Side-chain replacements in a minibinder against a DUF86 domain-containing protein

The site on this DUF86 domain-containing protein posed a problem of mixed chemistry. Its largely helical surface placed hydrophobic side chains among many acidic and a few basic ones, so a binder had to cover the greasy patches without burying charges unpaired. All structures and outcomes reported here were computed, and remain plausible but untested predictions.

Target sequence: MSDKNPIIFLEHIIESIECIDEYLGGVSLAEFKSDKKTHDAVIRQLEIIGEAVKNLPEELRVKYTDLPWKEMAGLRDILIHHYFGVDLELTYEVVINDLKPIKEKIAVILNQLRSQ

Starting binder sequence: QPPRINRSFFAVEPPKETGEEFTEEELAAFAESLEAAIRRELGIDAANLPVIPADDDPDTVLVYVKSTLPSATIKDFIRGQGVKVSGLEHDQ

In silico complex, binder last:
Amino acid sequence: MSDKNPIIFLEHIIESIECIDEYLGGVSLAEFKSDKKTHDAVIRQLEIIGEAVKNLPEELRVKYTDLPWKEMAGLRDILIHHYFGVDLELTYEVVINDLKPIKEKIAVILNQLRSQ
Amino acid sequence: QPPRINRSFFAVEPPKETGEEFTEEELAAFAESLEAAIRRELGIDAANLPVIPADDDPDTVLVYVKSTLPSATIKDFIRGQGVKVSGLEHDQ
């Protein structure tokens, strides 16, 4: 297997975050919980994010320690394993509180890698 | 008026450097011990406190907790167990 290209996975993370922002523009928690198509779409994007993190080279993750890599990957583990069913409140809180700072930090990494 | 529920998600690394990775059984036993400590000392019901070994990471246990306690209180308790902990904090 050839080495993974980190730029592609970082782009996937940003694209997924942007999709989630589009899906949830102006959507309250109550609306999110009652709209199966919207929360299924958001959960799929969070799963894509977690999988993309697991495909990143470890050297990149140890270099950029201000991102919550283990938590991002671990959220995928919870969503895929369905231990609790889908916890829509957790999903919404991750989307509302965590994704924008993560996107901003990932964009910085991408700019640095593309400048090489 | 129902109390506000915080949802906290932590990645926890078992204590101590060992020189060797935990086996699956050792990681599962650590997860069970951590769950029991949090449940007993913080009064959090097991249904609101999933603690599971991470896939593909033999030194990480994932903790998801629903509680009226602040995330920082739970994180400090976990850290006081002599473990390395990080997390996504969702308190306001």

The 92-residue binder faced the target with four strands and a loop. Each step made replacements in the template, the best design up to that point. Replacements always refer to binder residues.

The F9W, Y64M variant was predicted to bind about as strongly as the template, which was retained. On strand 1, F9 had rested against target E71, G74, L75 and I78, whereas tryptophan touched E71, V94 and D98 and hydrogen-bonded to D98. On strand 3, methionine gave up the hydrogen bond from Y64 to target D87 and lay against I78 and L90. The pose shifted, and gains and losses may have cancelled.

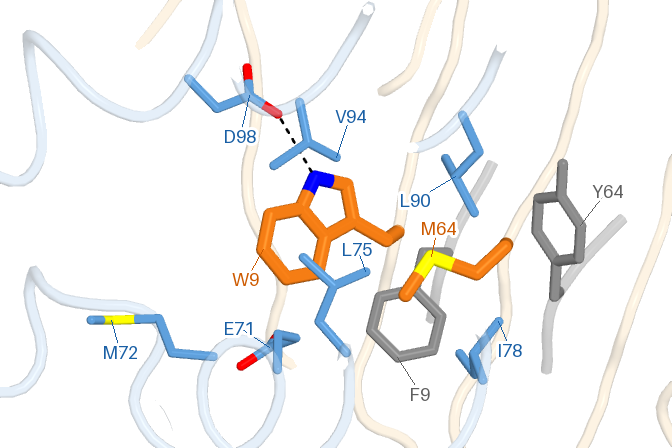
F9W and Y64M near target I78, L90, V94 and D98, with old side chains gray, new ones orange and target residues blue. Only one of the repeated predictions is pictured each time, with dashes for its possible hydrogen bonds; the description keeps to bonds found in a majority of the models.

The next step combined A11N and A54N, which tended to worsen predicted binding. Binder A11 had sat against target K70 and E71, while A54, in a loop, only grazed D77. No reliable pose emerged. Asparagine may have been too bulky at position 11, but the replacements were not tested separately.

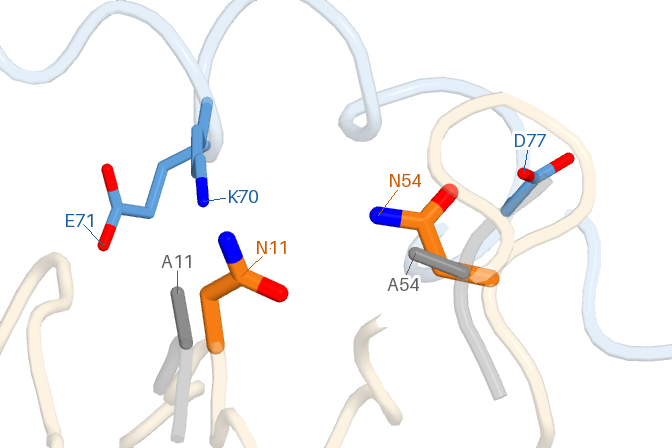
A11N and A54N with target K70, E71 and D77.

Against the template, A11G with L62D was predicted to give a poorer binder. The variant could not be placed with confidence. Glycine removed the methyl group facing target K70 and E71, and tends to destabilize strands. Aspartate replaced a strand 3 leucine that had covered target G74 and D77, plausibly setting like charges together.

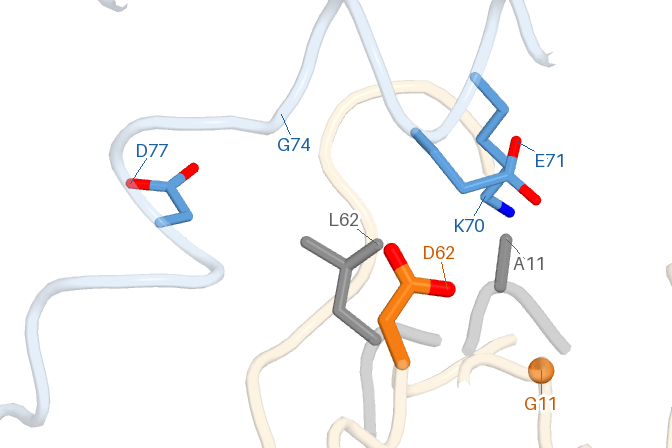
L62D and A11G with target K70, E71, G74 and D77.

When F9D and L88M were made, binding was expected to be poorer. No dependable complex was obtained. Aspartate put a charge where F9 had covered target L75 and I78, close to acidic E71, a probable penalty. Methionine replaced the strand 4 leucine that had fitted against target P68, E71 and D98.

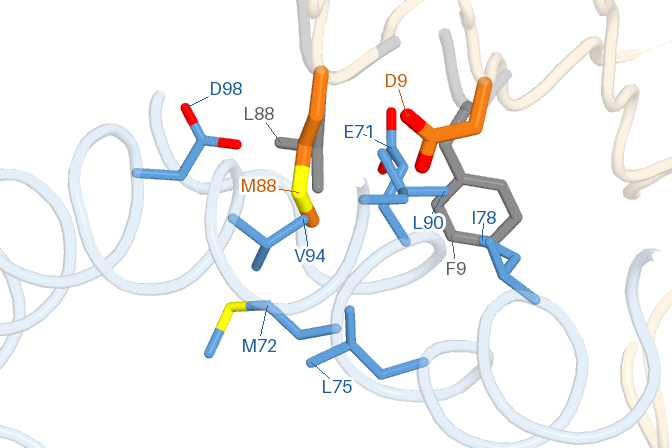
L88M and F9D with target E71, L75, I78 and D98.

Variant D76S, H90Y was predicted to be strongly affinity-enhancing and became the template. Binder H90, on strand 4, had touched target E93, N97 and D98 and hydrogen-bonded to D98. Tyrosine kept these interactions and also reached target L90 and V94, while binder L62 and Y64 gained contact with I78. The larger ring probably helped by covering hydrophobic surface while still donating a hydrogen bond. Position 76, in helix 2, made no lasting contact with either side chain, although an indirect contribution could not be excluded.

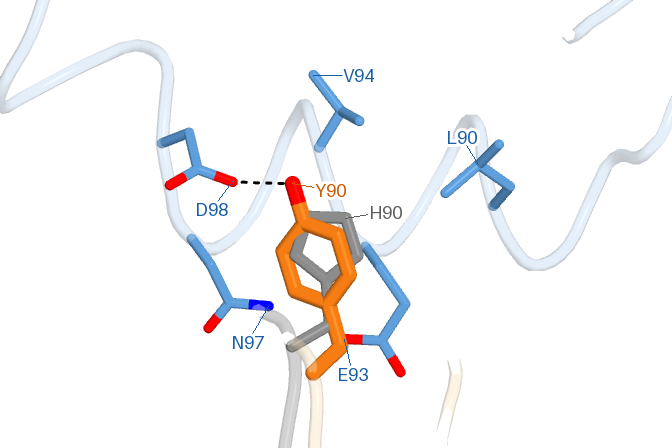
H90Y with target L90, E93, V94, N97 and D98.

The D55Q, S86A variant was computed to bind far less strongly. In the template, loop residue D55 formed a salt bridge with target K54 and a backbone hydrogen bond to D77, and binder S86 hydrogen-bonded to target E71. The replacements removed the charge and the hydroxyl, and no credible pose remained. Any relief of repulsion between binder D55 and target D77 was apparently insufficient.

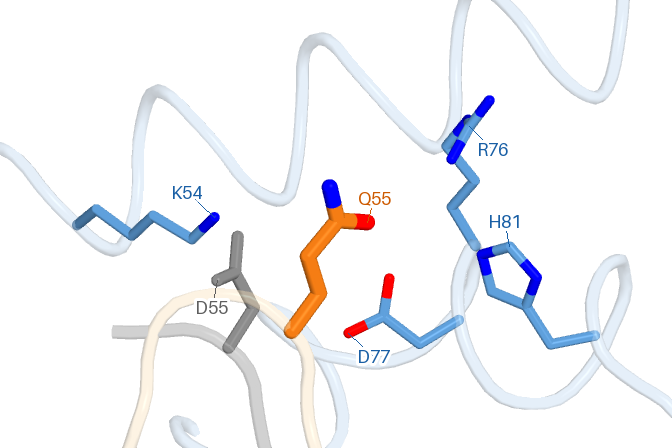
D55Q with target K54, R76, D77 and H81.

A11T together with Y90D tended to worsen predicted binding greatly. The complex could not be modelled reliably. Aspartate removed the ring covering target L90 and V94 and brought negative charge toward E93 and D98, a likely source of repulsion. Threonine added a branched side chain beside target K70 and E71, at unknown cost.

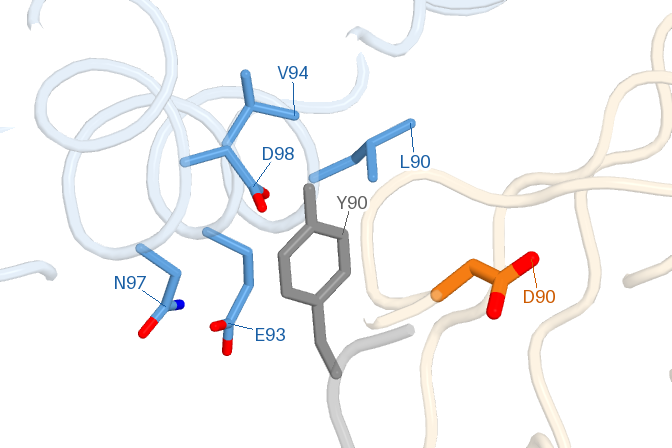
Y90D, laid onto the template's pose, with target L90, E93, V94, N97 and D98.

Relative to the template, F9L, D56E and Y64R were predicted to leave binding about unchanged, and were not carried forward. Leucine at position 9 kept target E71 and I78 but lost G74 and L75. Arginine replaced the tyrosine hydrogen bond to target D87 with a salt bridge and hydrogen-bonded to the backbone of I78, L79 and G85. Position 56 only brushed target K54 in either form. The new polar bonds may have been offset by losses, including the backbone bond between binder D55 and target D77.

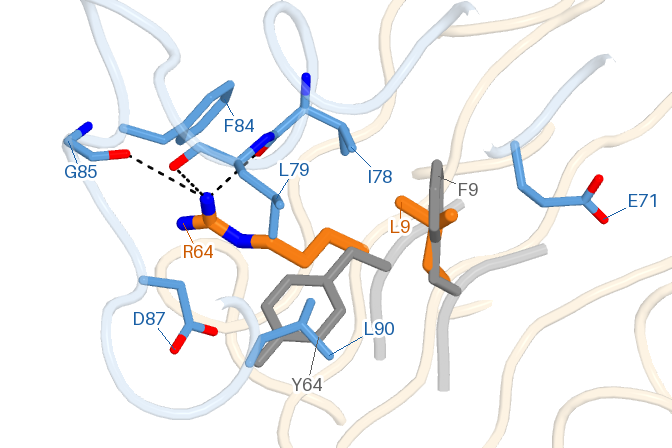
Y64R and F9L with target E71, I78, L79, G85 and D87.

With R7P, K66M and L88K, binding was expected to be much poorer. Lysine at position 88 formed a salt bridge with target D98 but abandoned the leucine's contacts with P68 and E71, suggesting that charge pairing did not make up for nonpolar fit. Proline at position 7 touched target L90 instead of E89 and may have distorted strand 1. Methionine at position 66 leaned on target D87, which lysine had scarcely reached.

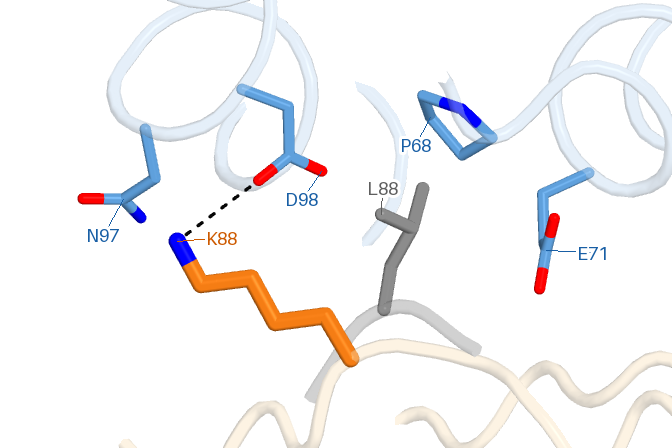
L88K with target P68, E71, N97 and D98.

Variant R7K, I52Y was classed by prediction as strongly affinity-lowering. No trustworthy pose was found. Binder I52, on strand 2, had nestled against target D77, I78 and H81, where tyrosine may have been too large. Lysine preserved the charge of R7, which had touched target E89, and seemed the milder change.

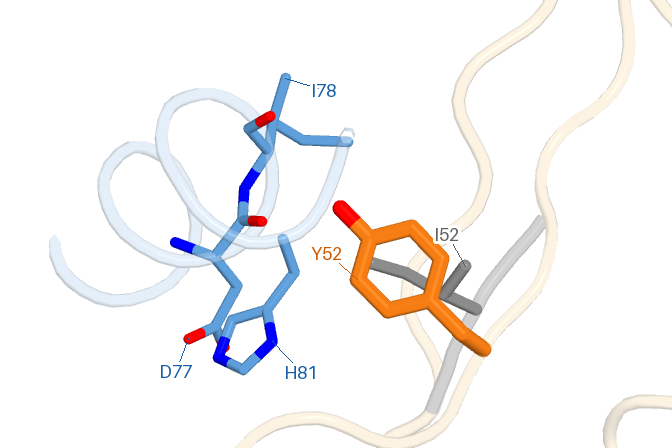
I52Y with target D77, I78 and H81.

The P50G, D57Y, Y64V variant was predicted to bind less strongly. Tyrosine at loop position 57 touched target K70 and hydrogen-bonded to target R61, but sacrificed the salt bridge to K70. Valine at position 64 met target I78 and F84 while losing D87 and L90. Glycine just reached target F84, where proline had made no persistent contact. The lost polar bonds offered a plausible explanation, even though binder E13 gained a salt bridge to K70.

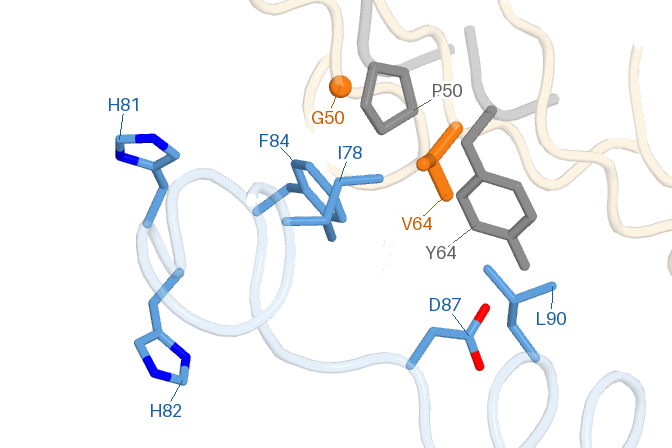
Y64V and P50G with target I78, F84, D87 and L90.

Pairing E13A with L88M tended to weaken modelled binding substantially. Alanine lost the contact that E13, on strand 1, had made with target K70, and binder A11 also disengaged from that lysine. Methionine touched the same target residues as L88, namely P68, E71 and D98. The contact changes thus pointed toward K70, although methionine, present in an earlier weakened variant too, could not be ruled out.

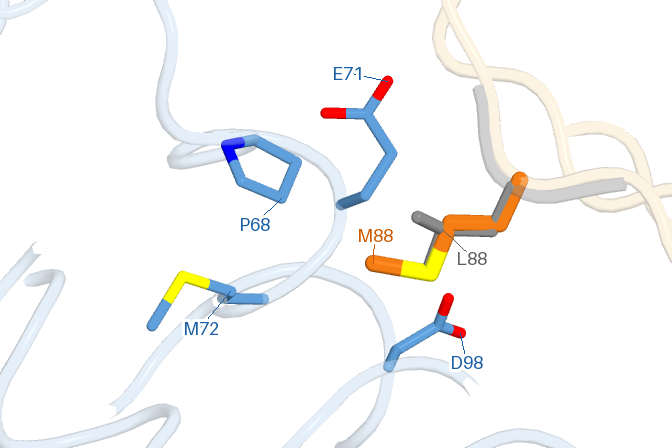
L88M with target P68, E71, M72 and D98.

Against the template, F9L with P50I was predicted to give a better binder, and both were carried forward. Isoleucine on strand 2 reached target I78 and H81, where proline had lacked a stable contact, although binder I52 lost H81. Leucine again kept only target E71 and I78. Since F9L had appeared in a neutral combination, the added hydrophobic contact at position 50 was the likelier cause, but it was not isolated.

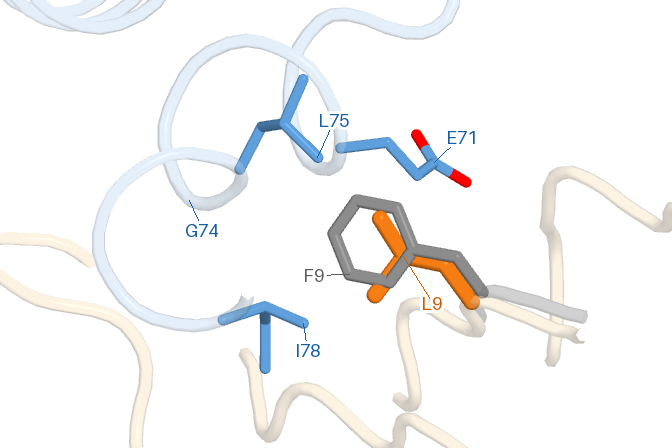
F9L with target E71, G74, L75 and I78.

If A47V and Y64L were introduced, binding was expected to be far poorer. The variant had no well-defined pose. Binder A47 lay in a loop without sustained target contact, whereas Y64 had touched target I78, D87 and L90 and hydrogen-bonded to D87. Leucine could not supply that bond, but neither could methionine in an earlier neutral variant, so side-chain shape or A47V may also have mattered.

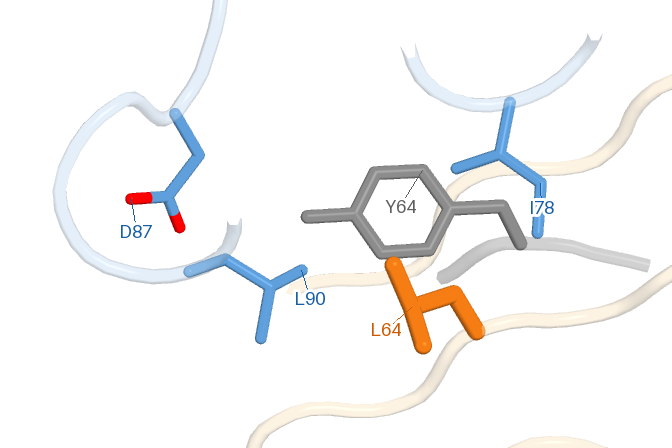
Y64L with target I78, D87 and L90.

Variant Q1G, R7N, L62N was computed to be affinity-enhancing and became the template. Asparagine at position 62 kept the leucine's contact with target G74, lost I78 and added a hydrogen bond to D77. A neutral donor plausibly suited this acidic neighbor better than the aspartate tried earlier. Asparagine at position 7 surrendered salt bridges to target D87 and E89, which were therefore apparently dispensable. Position 1 stayed clear of the target, and no single replacement could be credited.

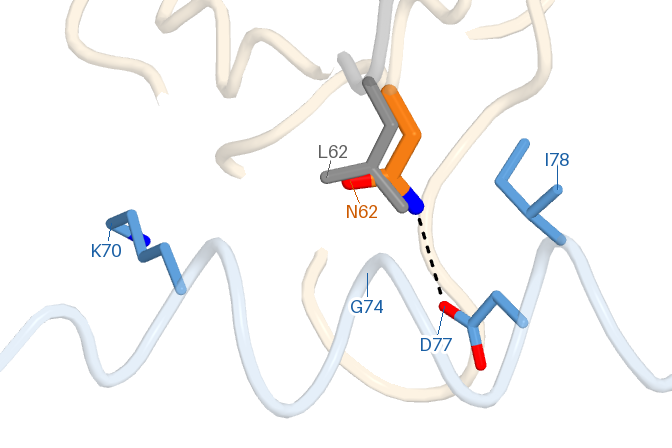
L62N with target K70, G74, D77 and I78.

The N62R, Y90R variant was predicted to bind much less strongly. No convincing pose was obtained, although both arginines might have paired with target carboxylates. Arginine may have been too long for the space binder N62 occupied beside target G74 and D77, and a poor substitute for the ring covering target L90 and V94.

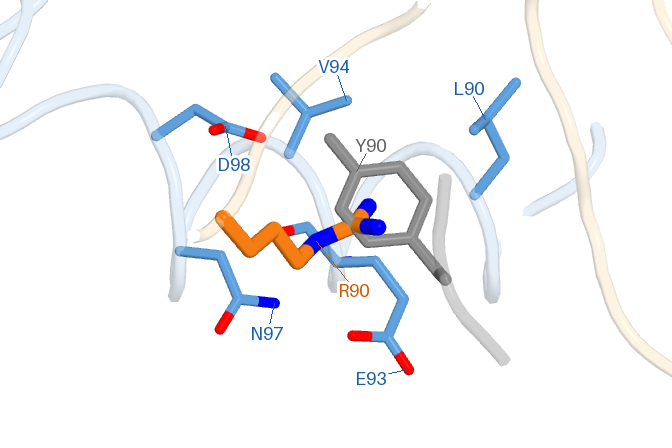
Y90R, laid onto the template's pose, with target L90, E93, V94, N97 and D98.

The best design carried Q1G, R7N, F9L, P50I, L62N, D76S and H90Y. It had a confidently modelled interface and was predicted to bind far better than the starting design.

Final binder sequence: GPPRINNSLFAVEPPKETGEEFTEEELAAFAESLEAAIRRELGIDAANLIVIPADDDPDTVNVYVKSTLPSATIKSFIRGQGVKVSGLEYDQ

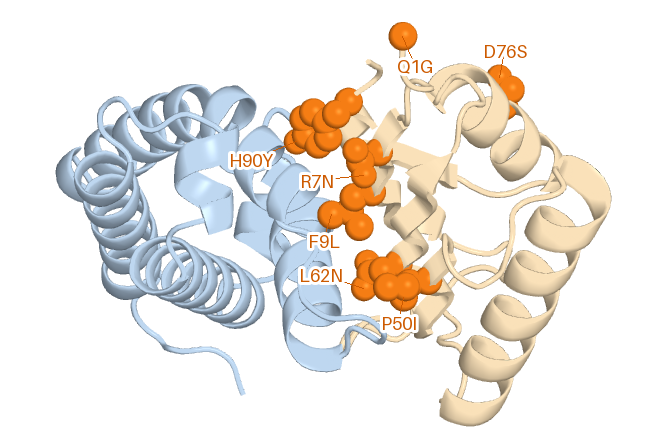
The final complex, with the target pale blue, the binder pale orange and side chains that differ from the start as orange spheres.

Overall, the predictions favored hydrophobic coverage bordered by well-placed polar bonds, although every inference rested on combined replacements. At binder position 90 they favored an aromatic hydrogen-bond donor spanning target L90, V94 and D98. Aliphatic residues suited positions 50 and 52 against target I78 and Y83, position 9 against L75, and position 88 against P68. Position 62 appeared to suit a small neutral donor for target D77, and position 64 a long side chain, such as tyrosine, able to bond with D87.

The predictions also favored keeping binder A11 small, E13 and D57 acidic beside target K70, D55 acidic near K54 and R76, and the S86 hydroxyl toward E71. They disfavored variants with aspartate at 9, 62 or 90, extra bulk at 11 or 52, or long basic side chains at 62, 88 or 90, despite the target's many acidic residues.